Antibody Fv variants against an ArsR domain protein

The target is a bacterial regulatory protein with an ArsR domain, from a mine drainage metagenome; the sequence may cover just one domain. The site consists mainly of two strands and their connecting loop, rich in basic and aromatic residues.

Target sequence: MLIVVDMMAGAKVELGLVPRLERLTGEDASCCVPEYRALSREVTHAQGFSRALTRARALSDRSRMTAVILLRRRPELCACEIQAVLGVSHATVSHHMRILSKAGIVQGRRKGKWMYYRLASAAGVDIP

Starting Fv: VH: QVQLQQSGTELKKPGASVKISCKATGYSVTDYWTEWIKQRPGHGLEWIGEIYLKKGRINYNENFKGKATFTANTSSNTVYMQLSSLTSEDSAVYYCARDEGWRGFGYWGQGTLVTVSA VL: DIVMTQSQKFMSTSVGDRVSVTCKASQNINNYLAWYQEKPGQSPKTLIYSATNRASGVPDRFTGSASGTDFTLTITNVQSEDLAEYFCQQGYASPSTFGGGTKLEIK

The structures and all effects on binding are computed predictions, presumably reasonable guesses, and none is measured. Numbering is sequential along each chain. Antibody residues are marked heavy or light, and unmarked residues belong to the target. Each variant is made from the baseline, the best design so far, initially the starting Fv.

Variant 1 combines light N31D, Y32H and A93V. Light Y32 lies against R109 and R118 and hydrogen-bonds to the latter, while light N31 grazes R118 and light A93 grazes R110. The predicted effect is strongly negative, and no reliable pose emerges. Histidine may cover the arginines less well than tyrosine, though that mutation is not isolated.

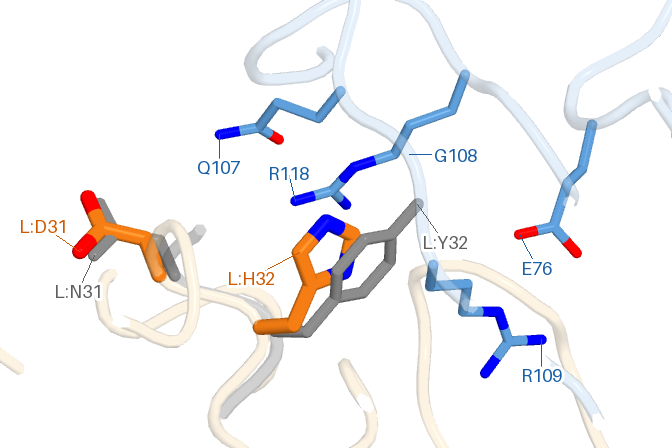
Light Y32H and N31D overlaid on the baseline pose near E76, Q107, R109 and R118, with old side chains gray, new ones orange and target residues blue. Only one of the repeated predictions is pictured each time, with dashes for its possible hydrogen bonds; the text goes by what most predictions agree on, which may be fewer bonds.

Variant 2 carries heavy N59F and D99W with light Y92D. Heavy N59 hydrogen-bonds to the K111 backbone, heavy D99 forms salt bridges with R109 and K111, and light Y92 touches R109 and pairs backbones with R110. The predicted effect is very negative. Placement is uncertain, but trading the heavy-chain carboxylate for a bulky ring would remove its salt bridges.

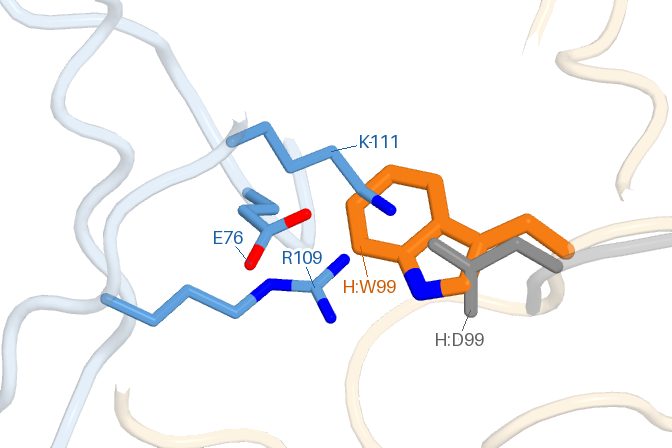
Heavy D99W overlaid on the baseline pose, with E76, R109 and K111.

Variant 3 makes light N53T and G91D. Light N53 has no consistent contact, and light G91 hydrogen-bonds to R109 through its backbone. The predicted effect is positive, and both mutations enter the baseline. Light D91 keeps the backbone bond and adds salt bridges to R109 and K111, while light Y32 gains a bond to the Q107 backbone. Since light T53 remains unengaged, the added charge pairing is the likelier cause.

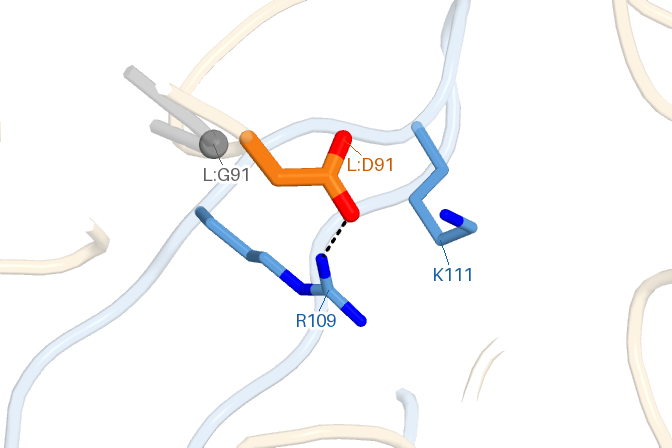
Light G91D beside R109 and K111.

Variant 4 pairs heavy R57E with light Y32N. Heavy R57 rests on W114 and hydrogen-bonds to Y116; light Y32 contacts Q107, G108, R109 and R118. Here the predicted effect is negative. Heavy E57 still bonds to Y116 and light N32 to R118, but packing disappears at both positions. That loss may outweigh a new salt bridge from heavy K55 to E81.

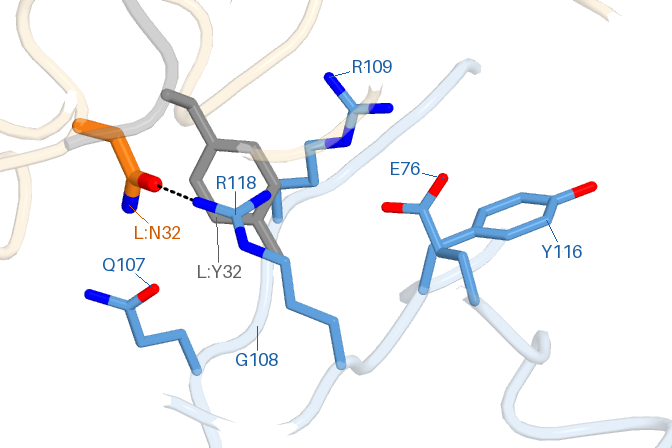
Light Y32N with Q107, G108, R109 and R118.

Variant 5 introduces heavy D99N with light Y32F and S50N. Heavy D99 pairs with R109 and K111, and both light residues hydrogen-bond to R118. The result is a large negative predicted effect, without a dependable pose. Although the shapes change little, losing the carboxylate's charge or the tyrosine's hydroxyl could be costly.

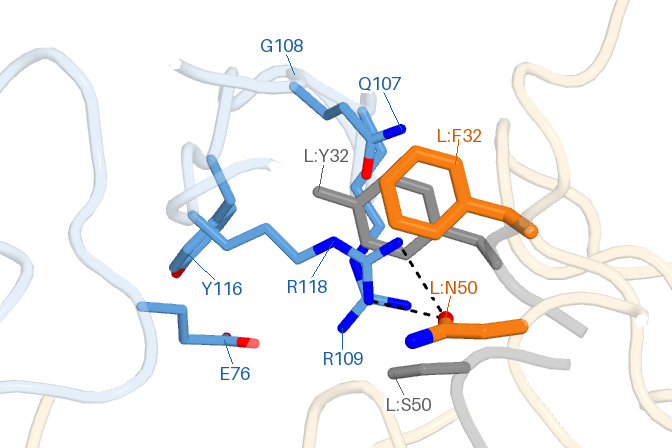
Light Y32F and S50N near Q107, R109 and R118.

Variant 6 contains heavy D99F with light N30E and Y32R. Heavy D99 bridges R109 and K111, light N30 bonds through its backbone to Q107 and R118, and light Y32 covers R109 and R118. The predicted effect is sharply negative, and the complex cannot be placed with confidence. Removing a paired acid and adding an arginine plausibly both disagree with this basic surface.

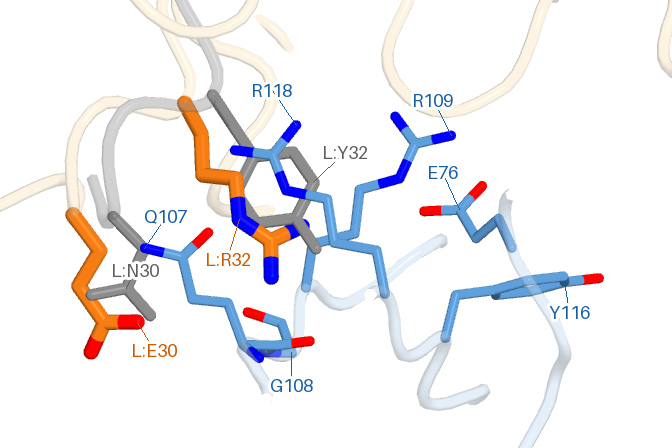
Light Y32R and N30E overlaid on the baseline pose near Q107, R109 and R118.

Variant 7 makes heavy Y52H and I58F plus light S94G. Heavy Y52 has no stable contact, heavy I58 brushes W114, and light S94 hydrogen-bonds to the G112 backbone. Together they have a negative predicted effect. Neither new heavy residue engages the target, and light G94 bonds to the R110 backbone instead. Heavy W33 loses contacts with W114 and Y116, and heavy N59 its bond to K111, suggesting an unfavorable shift in fit.

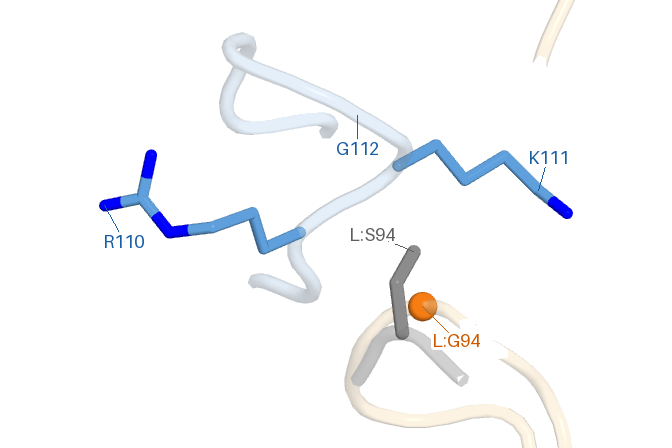
Light S94G beside R110, K111 and G112.

Variant 8 brings together heavy R57F and G101W with light N30T. Heavy R57 contacts W114 and Y116, heavy G101 just reaches E76 and R109, and light N30 bonds to Q107 and R118. The predicted effect is positive, making this the baseline. Heavy F57 packs against C80 and W114, and heavy W101 against P75, E76 and Y116. Light T30 only skims Q107, and light Y32 loses its bond to R118. The added aromatic packing probably outweighs the lost hydrogen bonds, though no single mutation can take the credit.

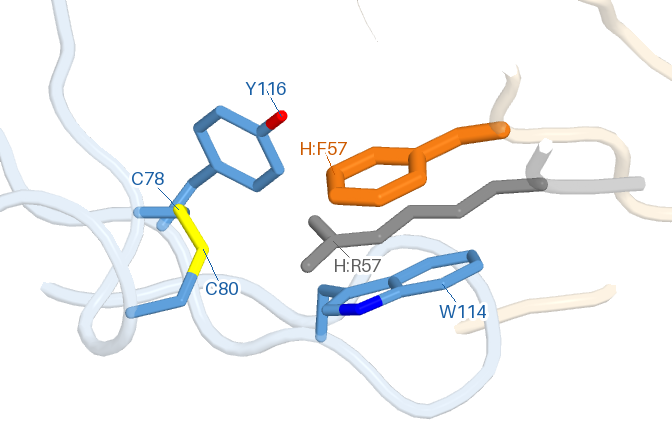
Heavy R57F among C78, C80, W114 and Y116.

Variant 9 combines heavy W101K with light D91Y, replacing the ring on P75, E76 and Y116 and an acid paired with R109. Its predicted effect is strongly negative. Heavy K101 touches only E76, and light Y91 hardly reaches R109. A lysine near E76 apparently cannot make up for the combined loss of packing and a salt bridge.

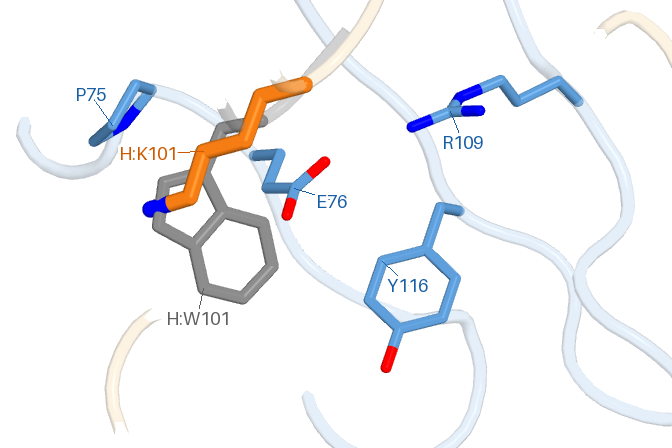
Heavy W101K with P75, E76, R109 and Y116.

Variant 10 makes heavy F57S and W101H, where the phenylalanine covers C80 and W114 and the tryptophan covers P75, E76 and Y116. The predicted effect comes out negative. Heavy S57 merely grazes Y116, heavy H101 retains only P75, and heavy D99 loses its bridge to K111. The smaller side chains likely bury too little surface.

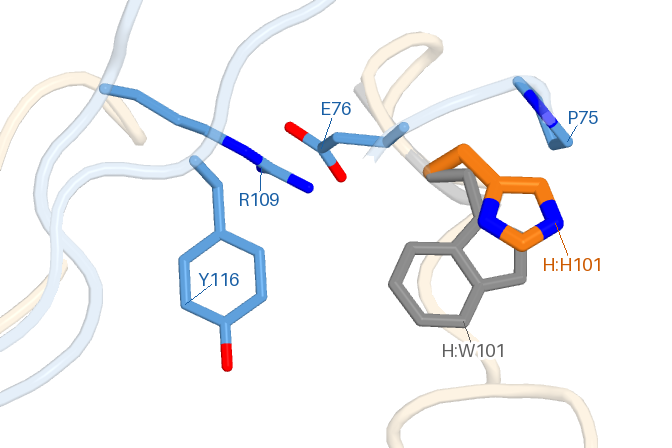
Heavy W101H with P75, E76, R109 and Y116.

Variant 11 carries heavy E35W, N59I and W102Q. Heavy E35 forms a salt bridge with K111, heavy N59 contacts K111, G112 and W114, and heavy W102 bonds to the P75 backbone while lying against E76 and R118. A large negative predicted effect follows, with no trustworthy pose. Crowding K111 with a ring in place of an acid is one possible cause, and lost tryptophan packing is another.

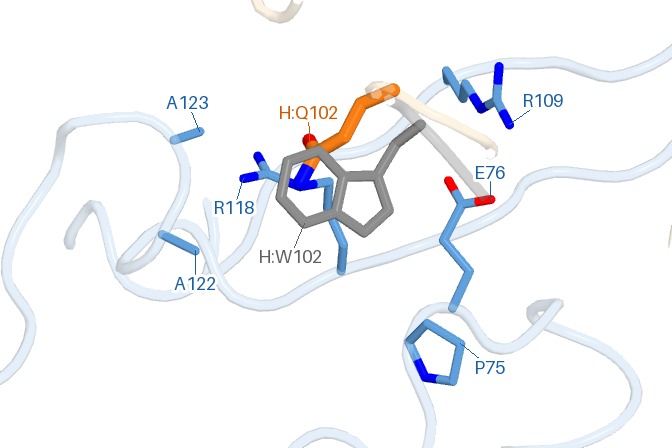
Heavy W102Q overlaid on the baseline pose near P75, E76, R109 and R118.

Variant 12 pairs heavy E50W with light Y92H. Heavy E50 is another salt-bridge partner of K111, and light Y92 pairs backbones with R110. The predicted effect is very negative, leaving the arrangement unresolved. Histidine could in principle keep a backbone bond, so suspicion falls more on the lost acid.

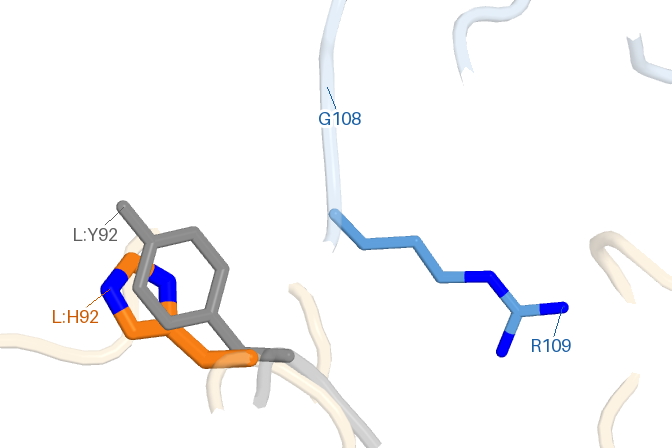
Light Y92H overlaid on the baseline pose beside G108 and R109.

Variant 13 introduces heavy F57D with light Y32S and D91N. Heavy F57 sits on C80 and W114, light Y32 spans Q107 to R109 and R118, and light D91 pairs with R109. Overall, the predicted effect is negative. Heavy D57 hydrogen-bonds to Y116, but light S32 and N91 make only glancing contacts. Small polar groups seem a poor exchange for the rings and the salt bridge.

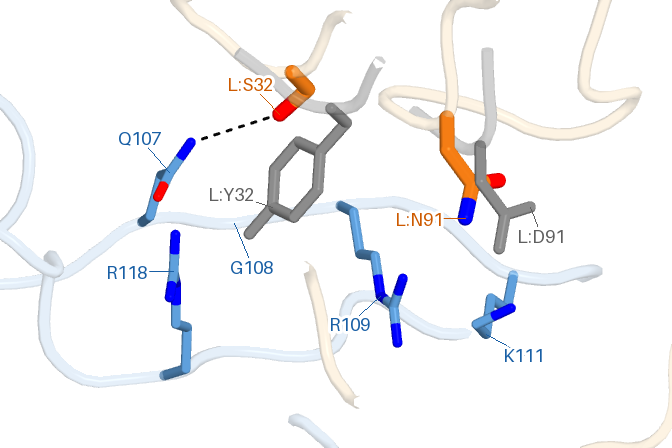
Light Y32S and D91N with Q107, G108, R109, K111 and R118.

Variant 14 combines the reversion heavy F57R with light Y92N and S94D. Heavy F57 covers C80 and W114, both light residues bond to the R110 backbone, and light S94 also bonds to G112. The predicted effect is strongly negative. Yet those hydrogen bonds survive, light D94 adds contact with K111, and heavy R57 keeps W114 while trading C80 for a bond to Y116. The contacts do not explain so large a drop.

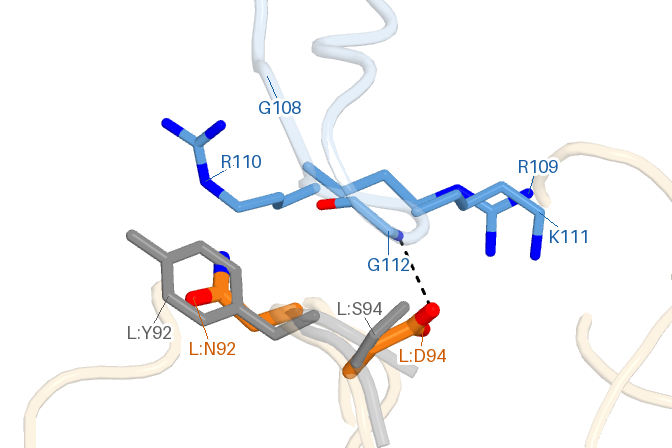
Light S94D and Y92N along G108 to G112.

Variant 15 makes heavy D99Q with light N31F and S50F. Heavy D99 bridges R109 and K111 but sits near the like-charged E76; light N31 bonds to Q107, and light S50 has no persistent contact. The predicted effect is steeply negative, and no credible pose results. Any relief of repulsion may be outweighed by the lost salt bridges or the bulk of the new rings.

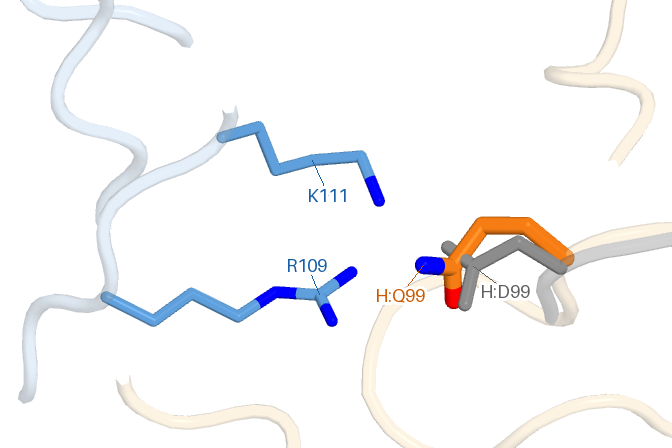
Heavy D99Q overlaid on the baseline pose beside R109 and K111.

The best design overall is variant 8, carrying heavy R57F and G101W with light N30T, N53T and G91D. Relative to the start, the predicted effect is strongly positive, and the modelled interface is moderately certain.

Final Fv: VH: QVQLQQSGTELKKPGASVKISCKATGYSVTDYWTEWIKQRPGHGLEWIGEIYLKKGFINYNENFKGKATFTANTSSNTVYMQLSSLTSEDSAVYYCARDEWWRGFGYWGQGTLVTVSA VL: DIVMTQSQKFMSTSVGDRVSVTCKASQNITNYLAWYQEKPGQSPKTLIYSATTRASGVPDRFTGSASGTDFTLTITNVQSEDLAEYFCQQDYASPSTFGGGTKLEIK

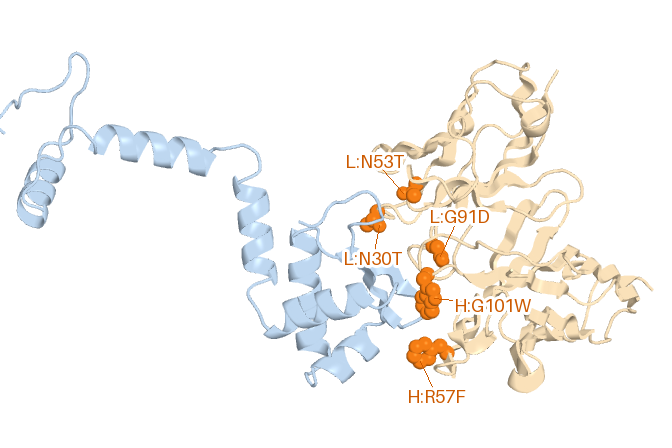
The final complex, with the target pale blue, the Fv pale orange and side chains that differ from the start as orange spheres.

The predictions favor an acidic center surrounded by aromatic side chains. Heavy E35, E50 and D99 pair with K111, while heavy D99 and light D91 pair with R109. Around them, heavy W33, F57, W101 and W102 cover the surface that includes P75, E76, C80, W114 and Y116, and light Y32 lies across R109 and R118. Heavy N59 and light Y92 and S94 hydrogen-bond to the backbone from R110 to G112.

The predictions disfavor replacing the central acids, even with amides, and shrinking the rings at heavy positions 57 and 101 or light position 32. Every variant that alters heavy D99 fares far worse. Extra acid is not a general remedy, since variants placing it at heavy 57 or light 30, 31, 92 or 94 all lose ground. Because mutations always come in groups here, these preferences for individual positions remain inferences.